Q: The target is bacterial ribosome-binding factor A, and the binder is an antibody Fv.

Target sequence: MPSRRLFRVSESIRSVLARLVTRERTLEGKLITITGVEVSPDLRHAQVYVTHLDGSSPDADIIHTLNMLKEEWQGELNKTLHIKYTPRLHFHVDEAQRRGDRILQIMTEIEPPPSP

Starting design: VH: EVQLLESGGGLVQPGGSLRLSCAASGFDFGIYTMSWVRQAPGKGLEWVSAIRGGEGNTYYADSVKGRFTISRDNSKNTLYLQMNSLRAEDTAVYYCAKKSGLRLYWGQGTLVTVSS VL: DIQMTQSPSSLSASVGDRVTITCRASQSVLIDLNWYQQKPGKAPKLLIYAAKHLQSGVPSRFSGSGSGTDFTLTISSLQPEDFATYYCQQFGPYGRLTFGQGTKVEIK

Structure prediction before any mutation:
């Protein structure tokens, strides 16, 4: 039961963030995709994995822009999800997609995301 | 619509105290970083203080550190600036500002005059 | 602390002129730079955010460019309502904000 709930919350967060990425003008042309969301068991933290296809932007610049948007996006999540505590977002570039490791990660257990 | 309304400005003698308020509406107040910015007559804009959303960490410009205290009451959607040990150089219009992603929204300002 | 230097500090121009204002940061601020217009007795009004993005309701004669350390605000054809002071602003760590000294645009 907890893993089904965590999966539904994670999918809801992914859906909202995907729409926010599409609408965000400062991310236009970066071709950003939300590739995964992992919510902590206490629902207080969400690890958000992204890819981007724009070869001209370093990963750090993309993560910086996402961190600048974090508060506003947490506000949109709070409005949409109607949960007691909105998870704090933590953004990462999805290294596994770049090296074709995505299949391996799906088939193996992944350690819980670290606390902030 | 984001609305920010400052109040509590006035005339005060050097060494005196004032408390400024900023009434906020149109957004989920507690999750956003809020700032005070001031402008002395005929001068440019100067950041004074900020309070982060969430954990509520506070930060101050060196010119006001130890004399001013920023705080917020999320249940009243109100930002505060307690100004103690006021000096003539603190004379300014004080603006409340909301950080929204890569933007700021501003209030109308409240005038503080420090004069003997 | 990052220093923001605007130039010029003032300029005189006529209606219809192309006006260019520059802002230099002492170190890279990526695209975290906003431009504001301020008229006497009023709060600053956002014109451009994130270096180049026009705020809703701002006329298209305003444009922004640049990244890193060098940024430009351009008014393609100055209008009577554009006589004001203009500020650049960047976001520092821990909620710190840094502003340029301002550029006053006056009627010639």
């Amino acid at each position: 039961m907890p893993s089904r709930r965590l999966f539904r919350v994670s999918e809801s967060i992914r859906s909202v963030l995907a729409r926010l990425v599409t609408r965000e003008r400062t991310l236009e042309g970066k071709l950003i995709t939300i590739t995964g969301v992992e919510v902590s068991p206490d629902l207080r933290h969400a690890q958000v994995y992204v890819t981007h296809l724009d070869g001209s932007s370093p990963d750090a610049d993309i993560i910086h822009t996402l961190n600048m948007l974090k508060e506003e996006w947490q506000g949109e999540l709070n409005k949409t999800l109607h949960i007691k505590y909105t998870p704090r977002l933590h953004f990462h570039v999805d290294e596994a997609q770049r090296r074709g490791d995505r299949i391996l990660q799906i088939m193996t257990e992944i350690e819980p995301p670290p606390s902030p | 619509e984001v609305q920010l309304l400052e109040s509590g400005g006035g005339l005060v003698q050097p060494g005196g105290s004032l408390r400024l308020s900023c009434a906020a509406s149109g957004f989920d107040f507690g999750i956003y970083t809020m700032s005070w910015v001031r402008q002395a007559p005929g001068k440019g804009l100067e950041w004074v203080s900020a309070i982060r959303g969430g954990e509520g960490n506070t930060y101050y410009a060196d010119s006001v550190k130890g004399r001013f205290t920023i705080s917020r009451d999320n249940s009243k959607n109100t930002l505060y600036l307690q100004m103690n040990s006021l000096r003539a150089e603190d004379t300014a219009v004080y603006y409340c500002a909301k950080k929204s992603g890569l933007r700021l929204y501003w209030g109308q300002g409240t005038l503080v005059t420090v004069s003997s | 602390d990052i220093q923001m230097t605007q130039s010029p500090s003032s300029l005189s121009a006529s209606v219809g002129d192309r006006v260019t204002i520059t802002c230099r940061a002492s170190q890279s601020v990526l695209i975290d730079l906003n431009w504001y217009q301020q008229k006497p007795g009023k709060a600053p009004k956002l014109l451009i955010y994130a270096a180049k993005h026009l705020q809703s309701g701002v006329p298209s004669r305003f444009s922004g460019s640049g990244s890193g350390t060098d940024f430009t605000l351009t008014i393609s054809s100055l209008q009577p309502e554009d006589f004001a002071t203009y500020y650049c602003q960047q976001f520092g760590p821990y909620g710190r904000l840094t502003f340029g000294q301002g550029t006053k645009v006056e009627i010639k």

How does this design sit on the target?

A: Mostly against a helical stretch. All structures and changes in binding here are computed, not measured. H: and L: mark the binder's heavy and light chains, unprefixed residues are the target's, and numbering runs sequentially along each chain.

In the first heavy-chain loop, H:Asp28 hydrogen-bonds to Asn78, H:Ile31 rests on Gly75, H:Tyr32 lies against Glu72, and H:Thr33 hydrogen-bonds to Glu71 through backbone and side chain. H:Lys99, H:Leu102 and L:Phe91 surround Met68. L:Leu30 meets Asp61 and His64, L:Asp32 hydrogen-bonds to His64, L:Tyr49 touches Thr26, and L:His53 leans on Arg25.

Q: What does H:Leu102Gly/L:Leu54Ile do?

A: Predicted affinity falls sharply, and no reliable pose emerges. In the parent, the best design so far, H:Leu102 lies against Thr26 and Met68, while L:Leu54 only grazes Arg25. Glycine removes that hydrophobic packing at H:102, the likelier cause, though the edits are not separated.

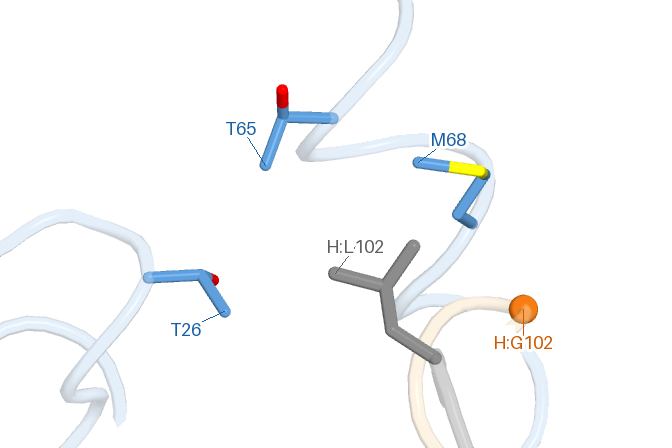
H:Leu102Gly near Thr26, Thr65 and Met68, with the old side chain gray, the new residue orange and target residues blue. Here and below, any dashes link polar atoms that lie close in one sampled model; the description keeps to bonds found in a majority of the models.

Q: And H:Arg52Phe/H:Lys99Asn/H:Leu102Glu?

A: This variant ranks far worse and has no dependable pose. H:Arg52 hardly reaches Glu71 in the parent, but H:Lys99 hydrogen-bonds to the Met68 backbone. Asparagine may be too short for that bond, and glutamate would bring charge into leucine's hydrophobic spot.

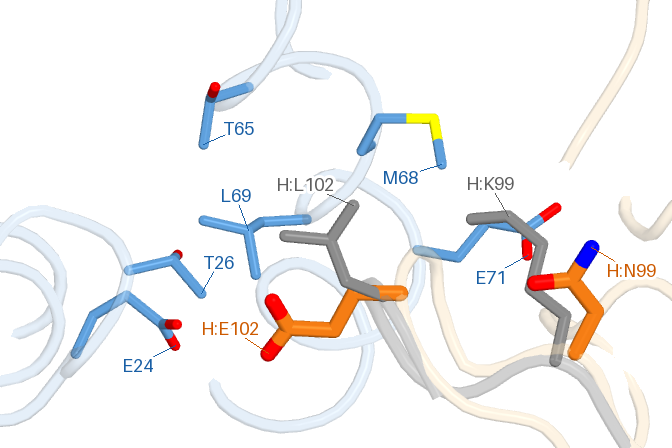
H:Leu102Glu and H:Lys99Asn laid onto the parent's pose, near Thr26, Met68, Leu69 and Glu71.

Q: How does H:Tyr32Lys/H:Gly53Ala/H:Gly101Ala fare?

A: Far worse than the parent, with its placement uncertain. Lysine replaces the ring lying on Glu72. The parent's glycines skim the target, H:Gly53 at Glu71 and H:Gly101 at Met68, Leu69 and Glu72, so even methyl groups might crowd the interface or bend the loops.

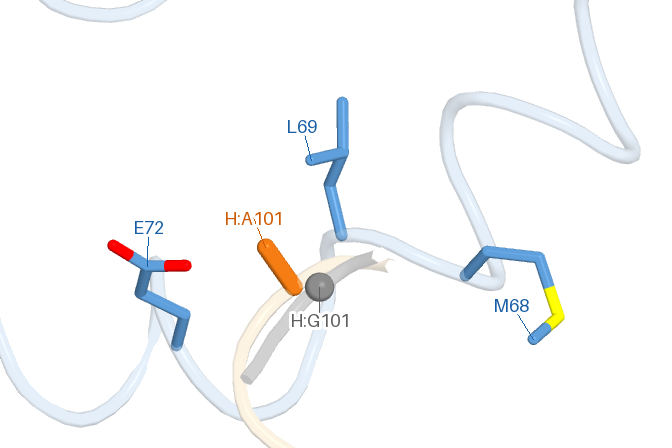
H:Gly101Ala beside Met68, Leu69 and Glu72.

Q: What about H:Glu55Tyr/L:Leu30Asp?

A: Predicted affinity falls steeply, and the binder cannot be placed with confidence. H:Glu55 only brushes Arg88 in the parent, whereas L:Leu30 rests on Asp61 and His64. Aspartate there would trade nonpolar contact for a negative charge beside Asp61, a plausible source of repulsion.

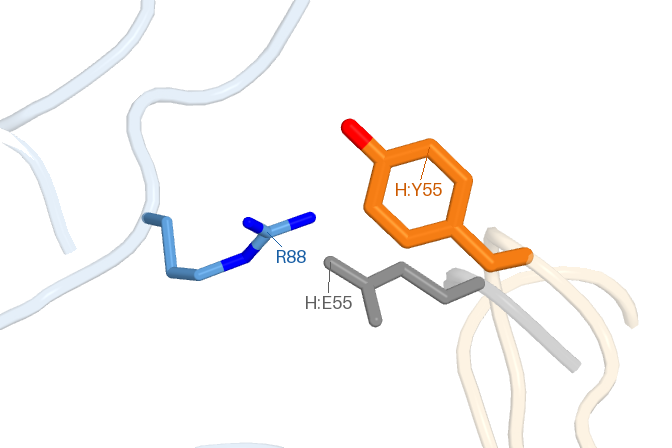
H:Glu55Tyr laid onto the parent's pose, near Arg88.

Q: What happens with H:Thr33Lys/L:His53Ile?

A: It ranks better and becomes the parent. L:Ile53 sits against Thr26, where histidine leaned on Arg25. H:Lys33 gives up both hydrogen bonds to Glu71, but salt bridges appear from H:Arg52 to Glu71 and from H:Lys99 to Glu72, and H:Ile31 reaches Glu72. These gains may outweigh the loss, though neither edit can be credited alone.

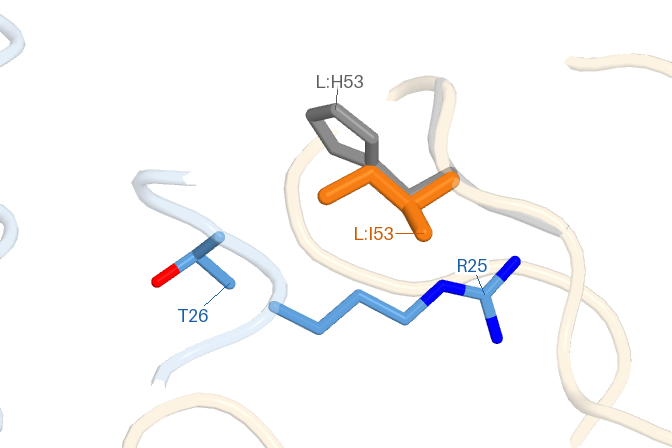
L:His53Ile near Arg25 and Thr26, with the old binder laid onto the new pose.

Q: And H:Gly30Glu/H:Lys33Thr/H:Gly54Leu?

A: Predicted affinity rises, so these edits are carried forward alongside L:Ile53. The restored H:Thr33 regains both bonds to Glu71, and H:Leu54 lies along Arg88, where glycine made no lasting contact. H:30 has no steady partner before or after. The pose shifts: H:Asp28 leaves a salt bridge with Lys79 to bond with Asn78, and H:Ile31 exchanges Glu72 for Glu71 and Gln74. The recovered bonds and added packing may both help.

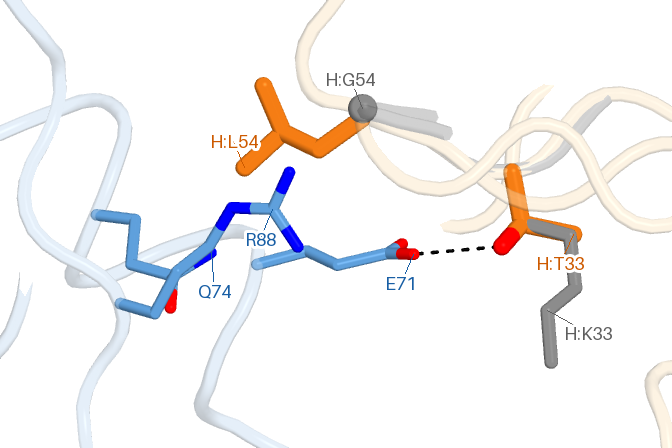
H:Lys33Thr and H:Gly54Leu near Glu71, Gln74 and Arg88, with the old binder laid onto the new pose.

Q: What does H:Ile31Leu/H:Gly101Ser do?

A: It ranks far worse. H:Ile31 touches Glu71, Gln74, Gly75, Asn78 and Thr86, but leucine keeps only Thr86, suggesting that isoleucine's branching near the backbone fits this helix surface. H:Ser101 meets Leu69, H:Lys99 bridges to Glu71 and L:Asp32 settles against His64, evidently without compensating.

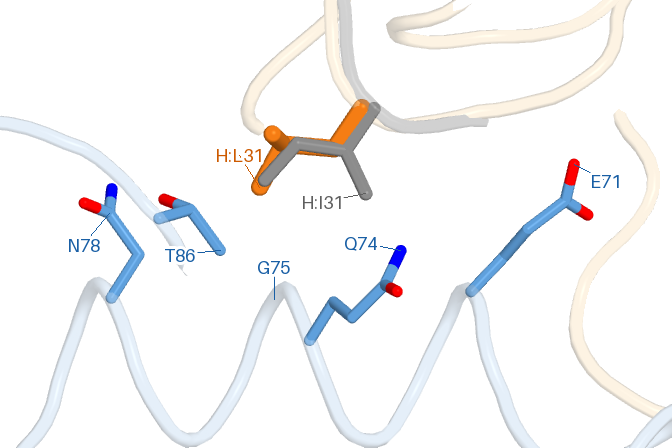
H:Ile31Leu among Glu71, Gln74, Gly75, Asn78 and Thr86.

Q: How about H:Asp28Thr/L:Tyr94Asn?

A: Predicted affinity is about unchanged, and the parent stays. Threonine keeps aspartate's hydrogen bond to Asn78 and adds packing against it. Neither residue at L:94 holds a contact with the target.

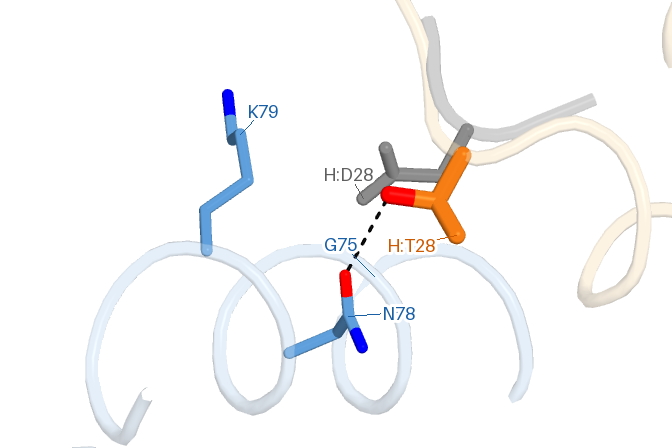
H:Asp28Thr beside Gly75, Asn78 and Lys79.

Q: What comes of H:Ile31Thr/H:Gly101Lys?

A: A large fall in predicted affinity, with no trustworthy pose. Threonine is branched like isoleucine but smaller and polar, so it may cover the Gly75 patch poorly. Lysine would also need room near the hydrophobic Met68 and Leu69.

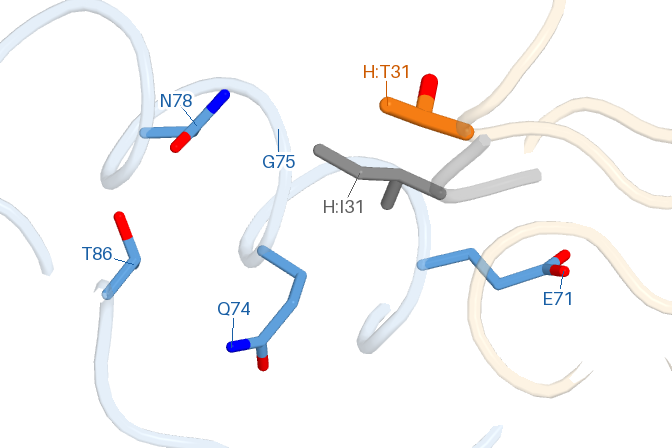
H:Ile31Thr among Glu71, Gln74, Gly75, Asn78 and Thr86.

Q: And H:Gly101Tyr/L:Leu30Asp?

A: The variant ranks far worse. Tyrosine reaches Glu24, Thr26, Met68 and Leu69 and hydrogen-bonds to Thr26, but H:Leu102 loses Thr26, H:Lys99 its bond to Met68, and H:Ile31 its hold on Gly75. The ring may gain contacts by displacing its neighbors. Meanwhile, L:Asp30 replaces leucine's packing with a like charge beside Asp61.

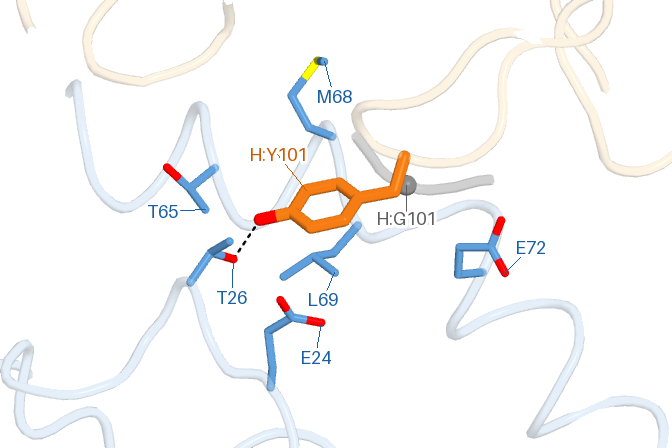
H:Gly101Tyr near Glu24, Thr26, Met68 and Leu69.

Q: What does H:Leu54Phe/L:Ile53Tyr change?

A: The ranking holds about level, so neither edit is kept. Phenylalanine lies on Arg88 as leucine does. Tyrosine retains isoleucine's current contacts with Arg25 and Thr26 and adds a hydrogen bond to the Arg25 backbone. L:Ile31 gains Thr26 while H:Ile31 loses Gly75. Both edited sites seem to accommodate rings.

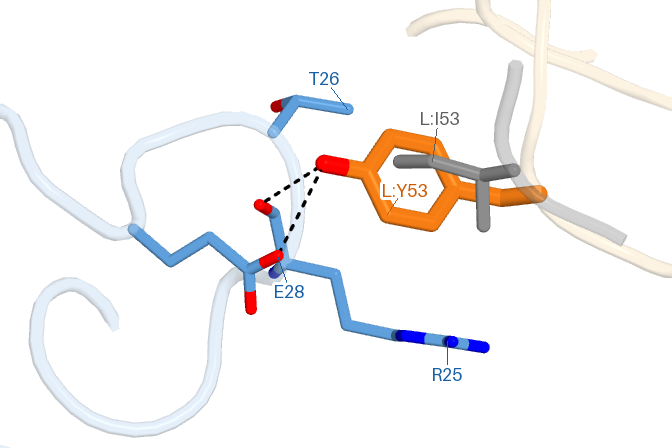
L:Ile53Tyr beside Arg25, Thr26 and Glu28.

Q: How does H:Asp28Thr/H:Arg52Glu fare?

A: Predicted affinity rises, making this the new parent. H:Thr28 again keeps the Asn78 bond and adds packing, while neither arginine nor glutamate at H:52 steadily touches the target. The threonine brought no net gain alongside L:Tyr94Asn, so H:Glu52 may contribute, but the contacts do not explain the difference.

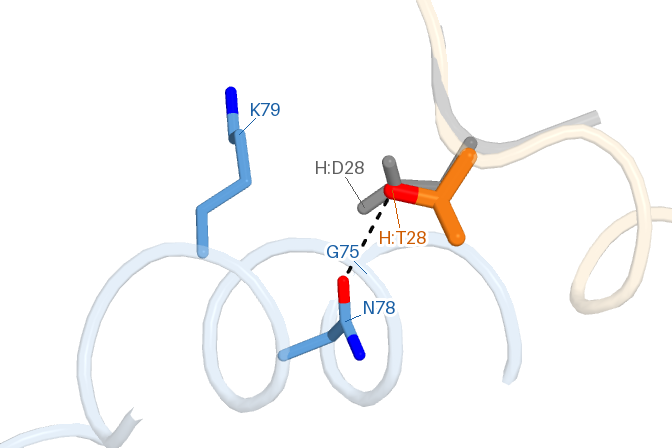
H:Asp28Thr with Gly75, Asn78 and Lys79.

Q: What about H:Tyr32Glu/H:Leu102Phe?

A: It ranks worse. Tyrosine's packing on Glu71 and Glu72 gives way to a negative charge near Glu71. In the same loop, H:Thr28 loses Asn78 and H:Ile31 loses Glu71, consistent with repulsion. Phenylalanine keeps leucine's contacts with Thr26, Met68 and Leu69 and adds Thr65, so it seems the less likely cause.

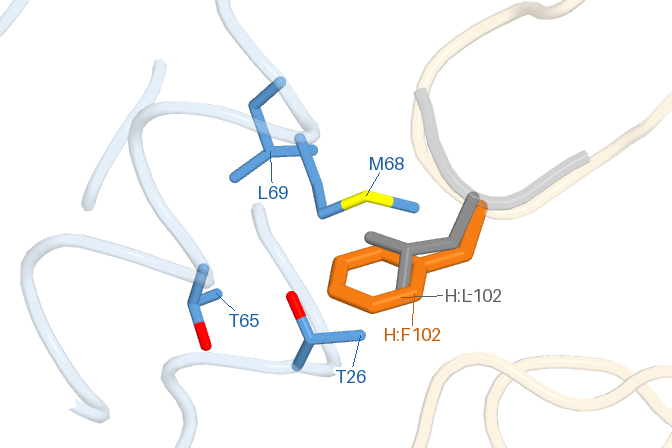
H:Leu102Phe among Thr26, Thr65, Met68 and Leu69.

Q: And L:Asp32Met/L:Phe91Asp?

A: Predicted affinity falls. Methionine touches Thr65 and Met68 but loses aspartate's hydrogen bond to His64. L:Asp91 still meets Met68, though a carboxylate probably suits that nonpolar side chain less than a ring does. The heavy chain also loses contacts, including the H:Lys99 bond to Met68.

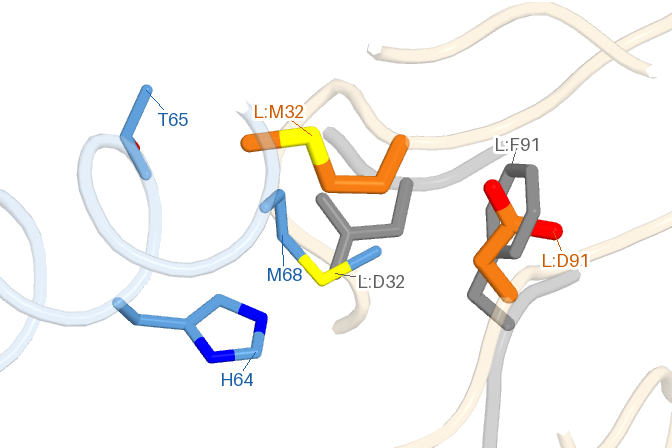
L:Asp32Met and L:Phe91Asp near His64, Thr65 and Met68.

Q: What happens with H:Tyr32Phe/H:Leu102Ile?

A: It ranks about the same, and the parent is retained. Phenylalanine keeps Glu71 and Glu72 and adds Gly75, suggesting that tyrosine's hydroxyl is dispensable. Isoleucine holds Thr26 and Met68 but misses Leu69. Both edits preserve the side chain's general character, which may be why they are tolerated.

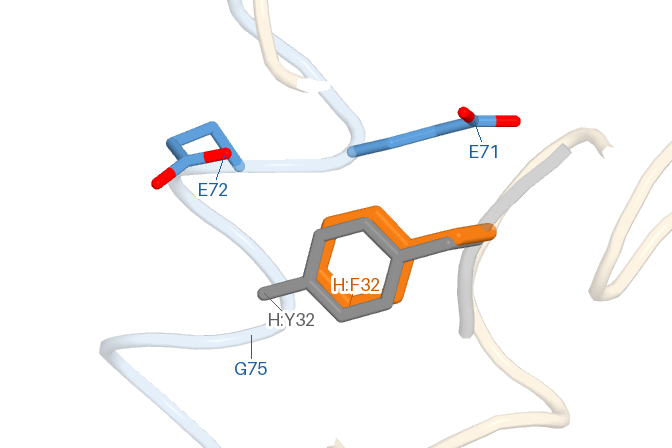
H:Tyr32Phe beside Glu71, Glu72 and Gly75.

Q: What does H:Ile31Asp/H:Glu55Gly do?

A: Predicted affinity falls here. Aspartate stays on Gly75 and Thr86 and hydrogen-bonds to Asn78 and Thr86, but covers less of the helix than isoleucine. Glycine removes the salt bridge and packing that H:Glu55 now has with Arg88. The bonds from the H:Leu54 backbone to Arg88 and from H:Thr28 to Asn78 also go, so the losses apparently outweigh the new bonds.

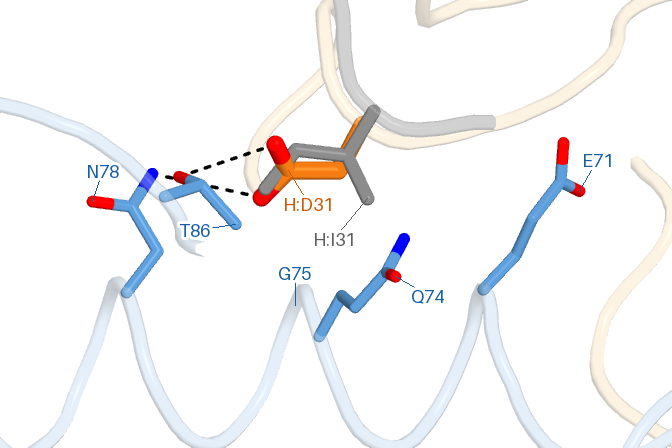
H:Ile31Asp among Glu71, Gln74, Gly75, Asn78 and Thr86.

Q: How about H:Gly53Arg/L:Asp32Glu?

A: This ranks far worse. Where glycine merely skimmed Glu71, arginine brings positive charge close to Arg88. H:Leu54 loses its backbone bond there and H:Ile31 loses Glu71 and Gly75, although H:Lys98 gains a salt bridge with Glu72. L:Glu32 preserves aspartate's contacts with His64 and Met68, leaving the arginine as the likelier problem.

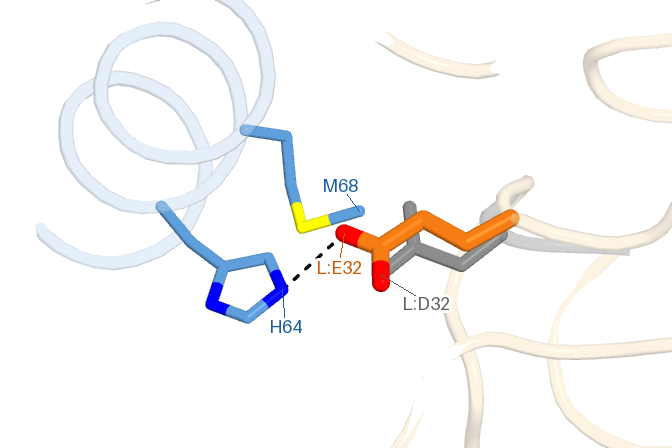
L:Asp32Glu beside His64 and Met68.

Q: And H:Ile31Leu/H:Thr33Ile?

A: It ranks worse than the parent. Leucine keeps only Asn78 and Thr86 from isoleucine's patch. H:Ile33 touches Glu71 but has no hydroxyl, and the backbone bond disappears too. A new salt bridge from H:Lys99 to Glu71 appears insufficient to replace these contacts.

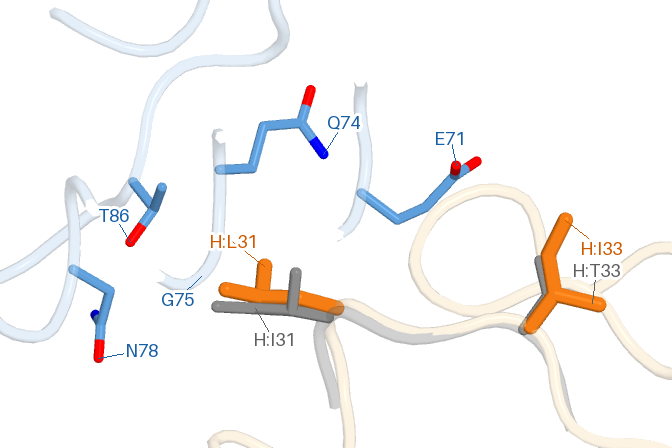
H:Ile31Leu and H:Thr33Ile near Glu71, Gln74, Gly75, Asn78 and Thr86.

Q: Which design ranks best overall?

A: The one carrying H:Asp28Thr/H:Gly30Glu/H:Arg52Glu/H:Gly54Leu/L:His53Ile. It ranks far better than the start, and its interface is confidently predicted.

Its sequence: VH: EVQLLESGGGLVQPGGSLRLSCAASGFTFEIYTMSWVRQAPGKGLEWVSAIEGLEGNTYYADSVKGRFTISRDNSKNTLYLQMNSLRAEDTAVYYCAKKSGLRLYWGQGTLVTVSS VL: DIQMTQSPSSLSASVGDRVTITCRASQSVLIDLNWYQQKPGKAPKLLIYAAKILQSGVPSRFSGSGSGTDFTLTISSLQPEDFATYYCQQFGPYGRLTFGQGTKVEIK

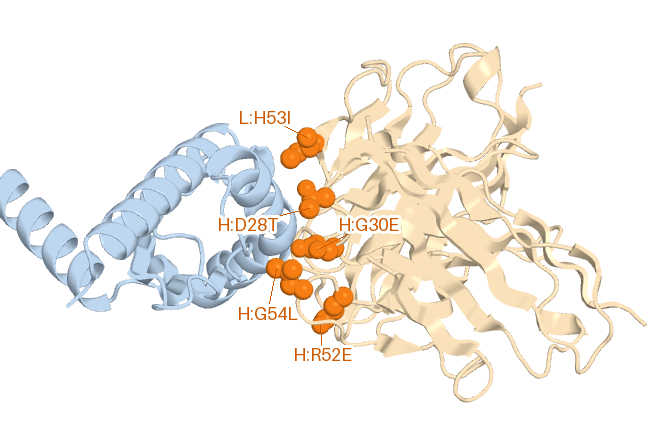
The whole final complex, with the target pale blue, the binder pale orange and side chains that differ from the start as orange spheres.

Q: What does this target want from a binder?

A: The predictions favor nonpolar packing around Met68, from leucine or isoleucine at H:102 and phenylalanine at L:91, flanked by hydrogen bonds from H:Lys99 to the Met68 backbone and from an acidic L:32 to His64. Further along the helix, they favor isoleucine at H:31, an aromatic ring at H:32, and threonine or aspartate at H:28 for Asn78. H:Thr33 supplies hydrogen bonds to Glu71, although one improved variant does without them. At the edges, they favor isoleucine or tyrosine at L:53 for Arg25 and Thr26, and leucine or phenylalanine at H:54 with glutamate at H:55 for Arg88.

They disfavor like charges facing each other: acids at L:30 near Asp61 or at H:32 near Glu71, and arginine at H:53 near Arg88. Every variant replacing H:Gly53 or H:Gly101 ranks far worse, so both look best left as glycine. Because the edits come in groups, these preferences for single positions remain inferences.